# Recognition of a DUF5672 domain by a minibinder

The target is a DUF5672 domain-containing protein from Bacteroidota.

Target sequence: MNLITALEASRISDIKKNWCVFLNTEKALVENYFEWLDLKIHHPNKALFGKGTLNFKNKSYDIELYYSPFLNYRYDRIYIKDKSIKYNDDIHLYKDLSLCLYHPIIDKPLFRGIPLYKMIPWITEWIVHYQGYKKYGVWLGREIKH

Starting binder: SERERLLKAAEIALELLAESGYKFQTEDDPDNPYDFAILVFPVEFEGERYKAIVVVAKPKGDPDGDKNVQVFVAEVN

Computed backbone of the complex, before any changes:
């Protein structure tokens, strides 16, 4: 899915001042473009918490995510709740078993981090490559270095 | 180009917003200083279909306050 906003530049100025506007916007975008996710705003931490089930090639993956655009490093913690997934240097996981979808410094977006709606397709890409890794023993996706 | 088509779909969505008669829905959280209206518009332009999402935020209790309008568009199959 290619997503472009006619007014995306207007979001530059107000994230720190209007965290409620920013998070409600991200919630609206994600839930309306990715109907398999339900999000809740966690007001004390100025964060989004999300749960959903993603189906790919006859397997269901339960996803939990935490997104906090006000952190200076790693804006997200995205987990696939599948006990068969173990830490392995070859499959782009952090040691806490959250997904490694981008480099927090190199891929940092212009404003406050990568918007959540841009990260959701990367979860599907990770799953595609993980299934390939389980079947063929190699990760065919882009290497992300920490 | 794809970008030009997406921008045109966004312009159509803004016209639909202006005609919609939308209403703000107040969130229950007392720490949230804004009311929101979230609208989803199917848009067809030059044979392509789009889903536009419009988010309007206004300060609570200020009917003349400045509104924040954001438009997002993605092509759907």
């Amino acid at each position: 899915m290619n997503l472009i906003t006619a007014l995306e530049a207007s979001r530059i100025s107000d994230i720190k001042k209007n965290w409620c506007v920013f998070l409600n916007t991200e919630k609206a975008l994600v839930e309306n473009y990715f109907e398999w996710l339900d999000l809740k705003i966690h007001h004390p931490n100025k964060a989004l918490f999300g749960k959903g089930t993603l189906n790919f090639k006859n397997k269901s993956y339960d996803i939990e995510l935490y997104y906090s655009p006000f952190l200076n490093y790693r804006y997200d913690r995205i987990y696939i709740k599948d006990k068969s997934i173990k830490y392995n240097d070859d499959i782009h996981l952090y040691k806490d078993l959250s997904l490694c979808l981008y480099h927090p410094i190199i891929d940092k977006p212009l404003f406050r981090g990568i918007p959540l709606y841009k990260m959701i397709p990367w979860i599907t890409e990770w799953i595609v490559h993980y299934q390939g890794y389980k079947k063929y023993g190699v990760w065919l996706g882009r290497e992300i270095k920490h | 180009s794809e970008r030009e088509r997406l921008l045109k779909a966004a312009e159509i969505a803004l016209e639909l917003l202006a005609e919609s008669g939308y209403k703000f829905q107040t969130e229950d959280d007392p720490d949230n200083p804004y009311d929101f209206a979230i609208l989803v518009f199917p848009v067809e332009f030059e044979g392509e279909r789009y889903k536009a999402i419009v988010v309007v935020a206004k300060p609570k209790g200020d009917p003349d306050g400045d509104k924040n309008v954001q438009v997002f568009v993605a092509e759907v199959n």

All structures and binding outcomes described here come from computational prediction rather than measurement.

## The binder's second and third strands

When K51N is introduced into the starting binder, predicted binding declines. In the binder's second strand, K51 forms a salt bridge with target E35, hydrogen-bonds to the backbone of target N32 and packs against target Y33. Asparagine, shorter and uncharged, keeps no steady contact, and the pose shifts, suggesting that lysine's reach and charge help position the binder. The starting design remains the reference, the best design so far, on which each new mutant is built.

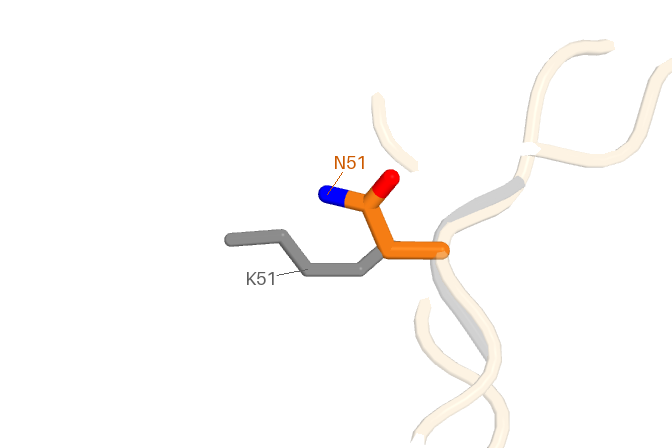
K51N, with the old binder laid onto the new pose and no target residue near enough to draw; close-ups show the old side chain in gray, the new in orange and target residues in blue. These views use one predicted model apiece and draw its polar contacts as dashes; only those that persist from model to model count as bonds in the text.

One would expect the V73P mutant to bind more weakly than the reference. V73, in the binder's third strand, makes a backbone-to-backbone hydrogen bond with target I4, whereas the mutant cannot be placed reliably. Proline lacks an amide hydrogen and fits strands poorly, which may contribute.

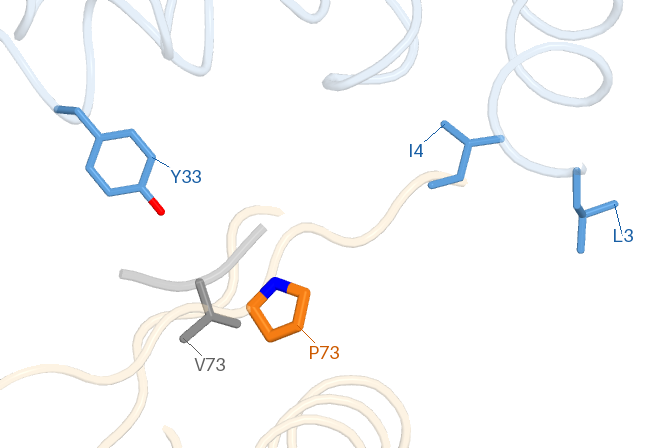
V73P beside target L3, I4 and Y33.

Under I53A, predicted affinity moves sharply downward. Binder I53, in the second strand, packs against L29, N32 and Y33 of a target helix, and with alanine the model finds no dependable arrangement. A methyl group probably leaves too much of this largely nonpolar patch unfilled.

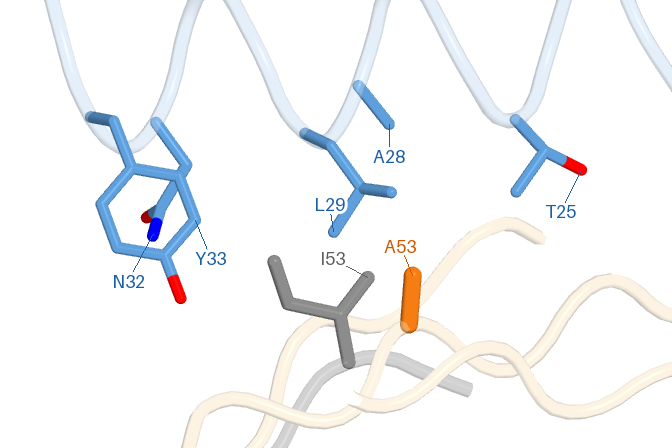
I53A with target T25, A28, L29, N32 and Y33.

Versus the reference, the mutant combining F72R and A74G is predicted to be the weaker binder. In the third strand, F72 packs against target T5, R11, T25 and L29, while arginine retains only T25 and L29. Glycine keeps the backbone hydrogen bond from position 74 to target Y33 but gives up alanine's packing on target M1, L3 and Y33. Binder Q70 also loses its contacts. Reduced nonpolar packing is a plausible cause, though the two substitutions cannot be judged separately.

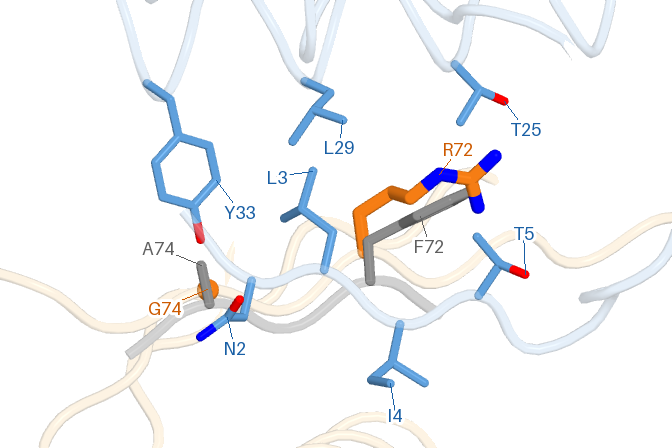
F72R and A74G among target residues including L3, T5, T25, L29 and Y33.

I53Y, compared with the reference, produces much looser predicted binding. Isoleucine's packing on target L29, N32 and Y33 gives way to an uncertain pose. Since alanine also fares badly, the patch seems to need a particular size and shape, with a tyrosine ring probably too bulky.

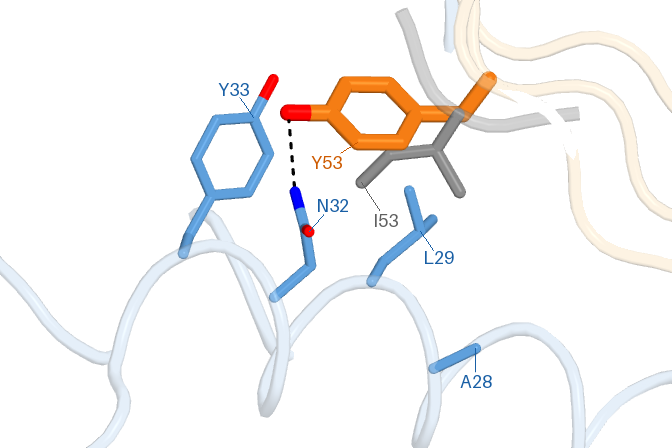
I53Y next to target A28, L29, N32 and Y33.

When Q70R and V73P are introduced together, predicted binding declines steeply. In the reference, Q70 of the third strand hydrogen-bonds to target R11 and T25, and V73 pairs with target I4. The mutant has no trustworthy placement. It fares worse than V73P alone, which suggests an added cost from arginine, perhaps repulsion by target R11.

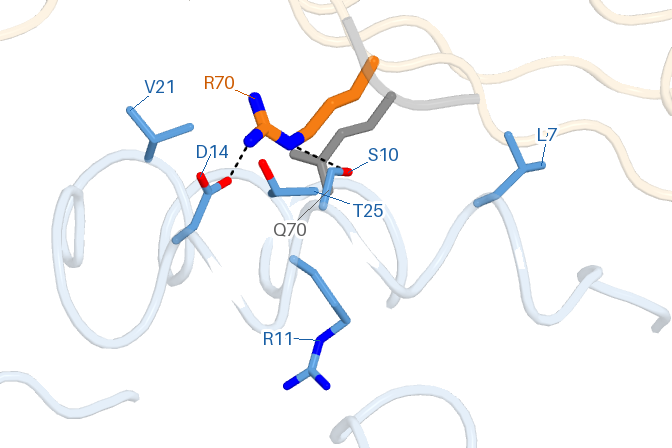
Q70R near target L7, R11, D14, V21 and T25.

One would expect the E75L mutant to bind far more weakly than the reference. Binder E75, in the third strand, only grazes target N2, yet leucine leaves the complex without a well-defined pose. The contacts do not explain so large an effect.

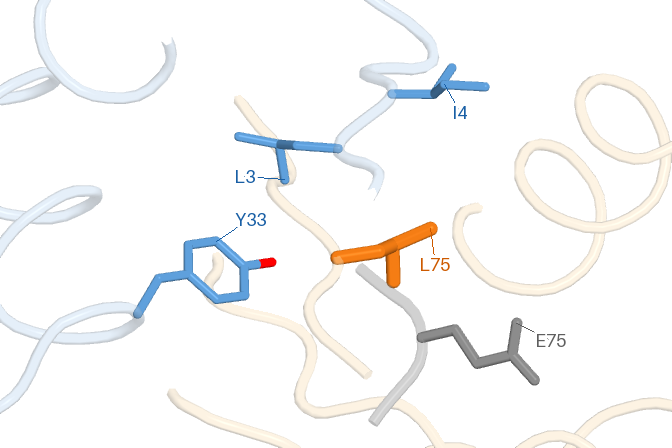
E75L, laid onto the earlier design's pose, with target L3, I4 and Y33.

Under Q70L, computed affinity falls a long way. Leucine cannot reproduce the side-chain hydrogen bonds from binder Q70 to target R11 and T25, and no convincing complex emerges. Those polar contacts may help hold the starting pose.

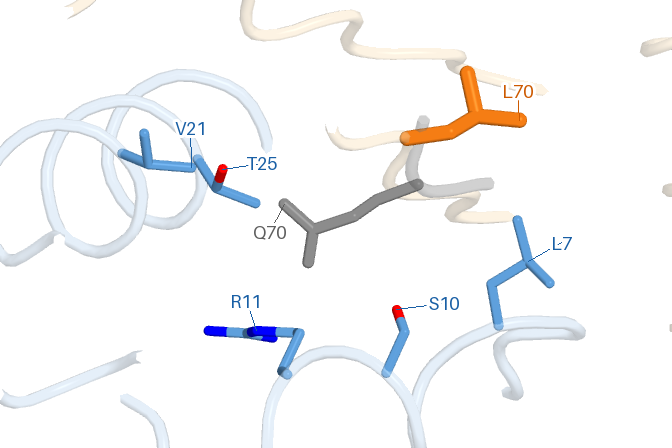
Q70L, laid onto the earlier design's pose, near target L7, S10, R11, V21 and T25.

Versus the reference, the V73M mutant is probably a much weaker binder, according to the model. Methionine could in principle keep valine's backbone bond to target I4, but the pose is unresolved. A missing amide hydrogen therefore cannot account for both mutants at this position. One reading that covers both is that β-branched valine best supports the local strand geometry.

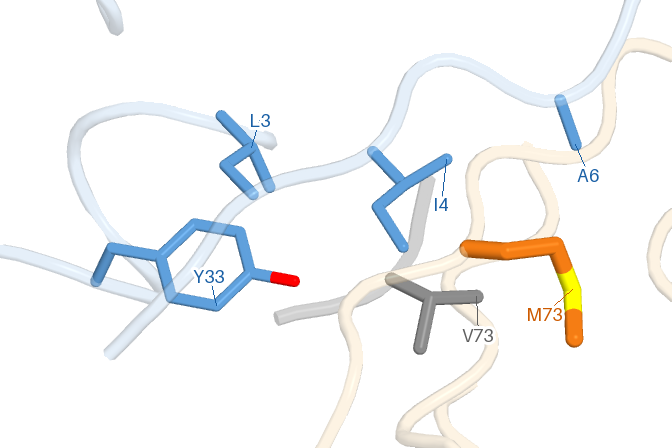
V73M beside target L3, I4, A6 and Y33.

## The sheet around target V21

F36W with V69K, compared with the reference, produces far looser predicted binding. F36, in the binder's first strand, rests on target V21 and N24, while V69 in the third strand only brushes target L7. The mutant settles into no reliable position. The larger ring might crowd the target helix, or the lysine might disturb the binder's sheet, and this pair cannot distinguish the two.

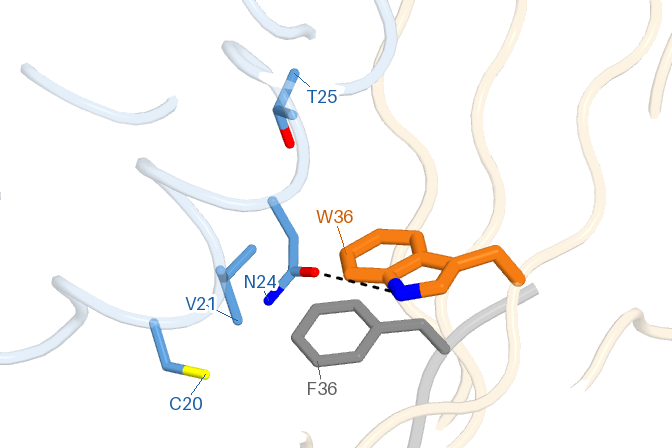
F36W against target C20, V21, N24 and T25.

When Y34D and V55T are introduced, modelled binding drops heavily. Y34, in the first strand, hydrogen-bonds to target N18 and packs on target V21, and V55 in the second strand lies at the edge of contact with target T25 and A28. The mutant's placement is uncertain. Both substitutions make the binding face more polar, which may suit this helix poorly, but neither is tested alone.

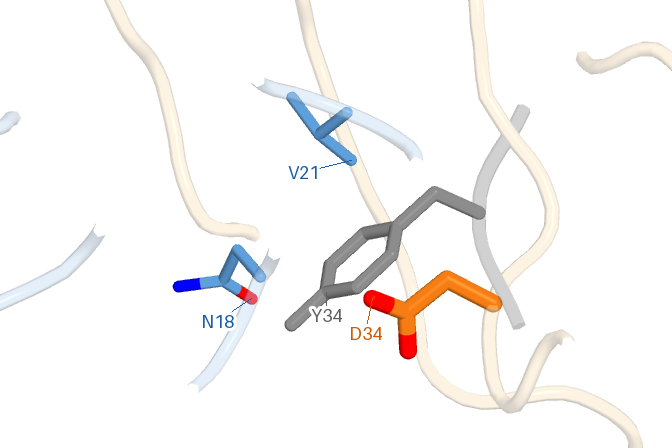
Y34D with target N18 and V21.

One would expect the N68V mutant to bind about as tightly as the reference. N68, in the third strand, scarcely reaches target V21, and valine makes no lasting contact, although the pose shifts. There seems to be little to lose here, and the reference is unchanged.

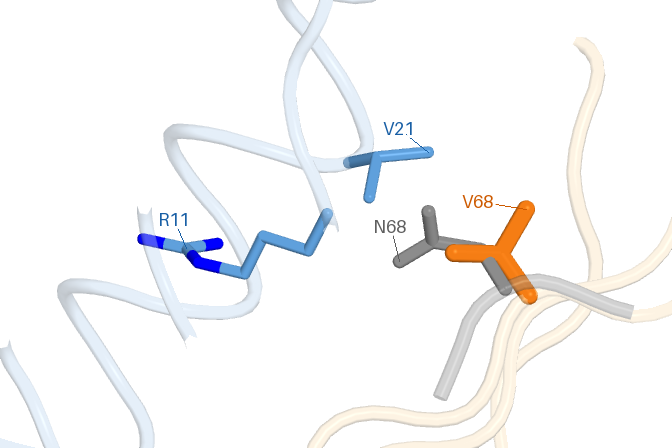
N68V near target R11 and V21.

Under N68E, predicted affinity moves upward. Where asparagine made only a glancing contact, the longer glutamate packs against target R11 and I12 and hydrogen-bonds to the I12 backbone. The pose shifts, bringing binder I38 onto target N24 and binder I53 onto target A28, while binder Q70 lets go of R11. Reach and a hydrogen-bond acceptor, both lacking in valine, probably explain the gain. This mutant becomes the reference.

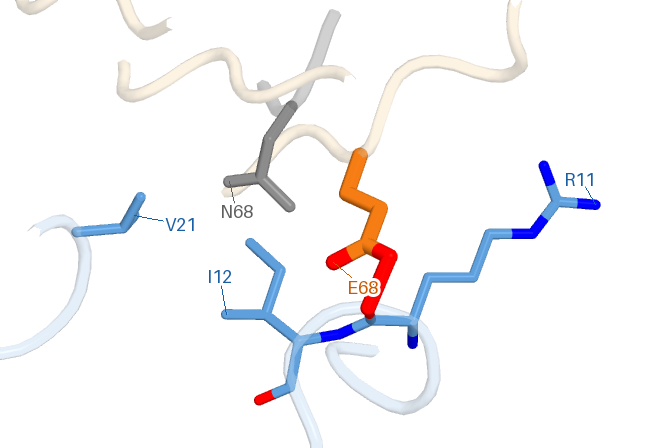
N68E with target R11, I12 and V21.

## The binder's loops and third strand

Versus the new reference, the mutant carrying Q25I and D29E is predicted to be the stronger binder. Both sit in a binder loop. Position 25 has no steady target contact before or after. D29 by now only skims target W19 and H43, whereas E29 packs against target W19, C20 and H43 and hydrogen-bonds to H43. Binder E27 and D31 gain hydrogen bonds to target N24 and W19, respectively, although binder E68 no longer packs on R11. The extra methylene may let the loop engage, but an indirect contribution from I25 cannot be excluded. Both substitutions pass into the reference.

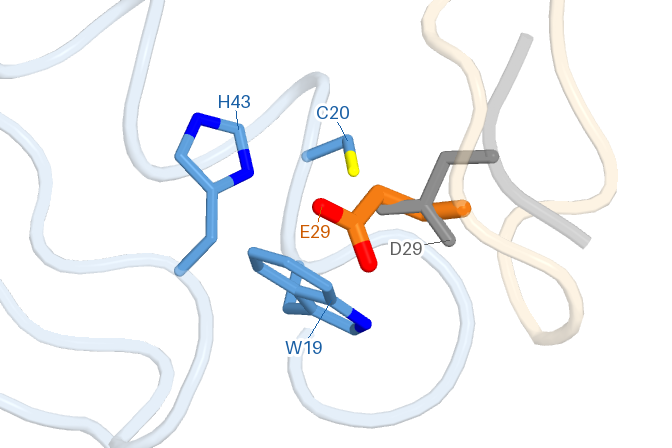
D29E with target W19, C20 and H43.

F72L with N77F, compared with the reference, produces much looser computed binding. Binder F72 now packs against target A6, T25, L29 and Y117, while N77, at the binder's C-terminus, has no persistent contact. The mutant yields no credible pose. Leucine may fill the space less well than an aromatic ring, in keeping with the F72R mutant, but each replacement comes with a second substitution.

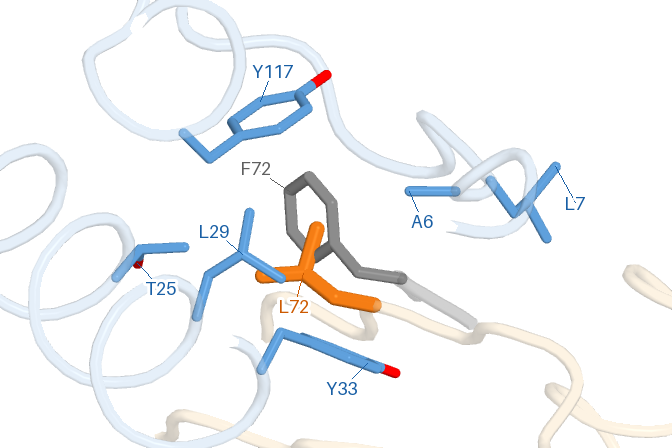
F72L among target A6, L7, T25, L29, Y33 and Y117.

When Q70L and E75R are introduced into the reference, predicted binding declines. Neither original residue holds a steady target contact at this stage. L70 gains packing on target T25, and R75 stays unengaged. The pose shifts, however, and the binder loop loses the E27 hydrogen bond to target N24 and the E29 packing on target W19 and C20. That trade may explain the decline. Leucine at 70 has now appeared in two unfavorable mutants, but lost glutamine hydrogen bonds cannot be the cause in this one.

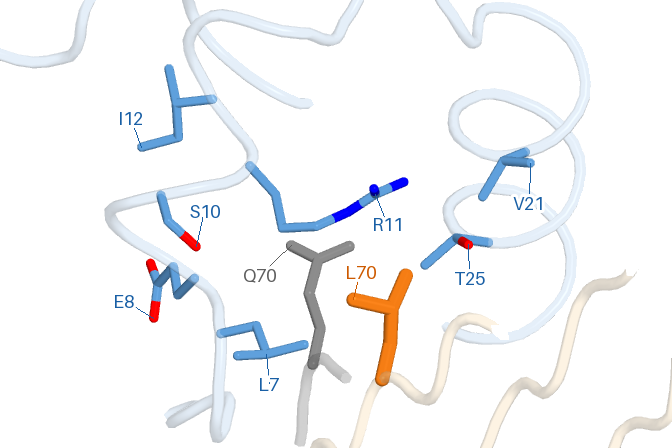
Q70L near target L7, R11, I12, V21 and T25.

One would expect the P33L mutant to bind more tightly than the reference. P33, in the loop leading into the first strand, packs against target K17. Leucine keeps that packing and adds a backbone-to-backbone hydrogen bond with K17. Binder N32 also engages target W19, and binder E27 hydrogen-bonds to target H43 as E29 loses its bond there. Removing the proline ring frees an amide hydrogen and relaxes the backbone, so the gain may owe more to the main chain than to leucine itself. The substitution is kept.

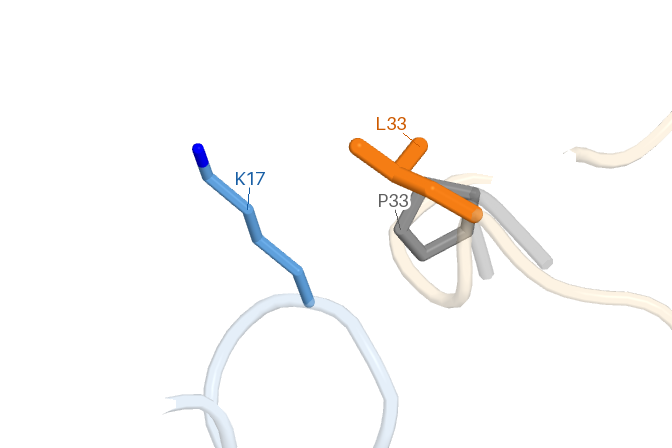
P33L beside target K17.

## The assembled interface

The best design overall carries Q25I, D29E, P33L and N68E. It is predicted to bind far better than the starting design, with a confidently modelled interface.

Final binder: SERERLLKAAEIALELLAESGYKFITEDEPDNLYDFAILVFPVEFEGERYKAIVVVAKPKGDPDGDKEVQVFVAEVN

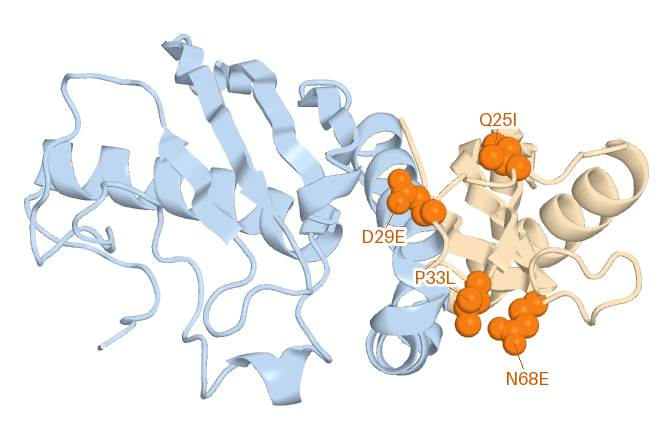
The final complex, with the target in pale blue, the binder in pale orange and side chains that differ from the start as orange spheres.

## What the target asks of a binder

The predictions favor a largely nonpolar sheet laid along the target helix that ends at Y33. Binder position 53 calls for a medium-sized aliphatic side chain against target A28, L29, N32 and Y33, with isoleucine preferred to alanine or tyrosine. Position 51 favors a long, positive side chain that reaches target E35. Binder Y34, F36, F72 and A74 supply further packing and are best retained, although the evidence for them comes only from paired substitutions.

Around target K17, W19, C20, H43 and K46, the predictions favor a polar, acidic loop. Binder E27, E29, D31 and N32 provide hydrogen bonds and packing, and D31 forms a salt bridge with K46. Position 33 benefits from a backbone free to bond with K17. Glutamate is favored at 68, although its contacts with target R11 and I12 are not evident in the final interface.

The predictions argue against shortening K51, resizing I53, replacing V73 with proline or methionine, and putting leucine or arginine at 70. They also disfavor leucine at 75, showing that a position with little target contact is not necessarily free to change.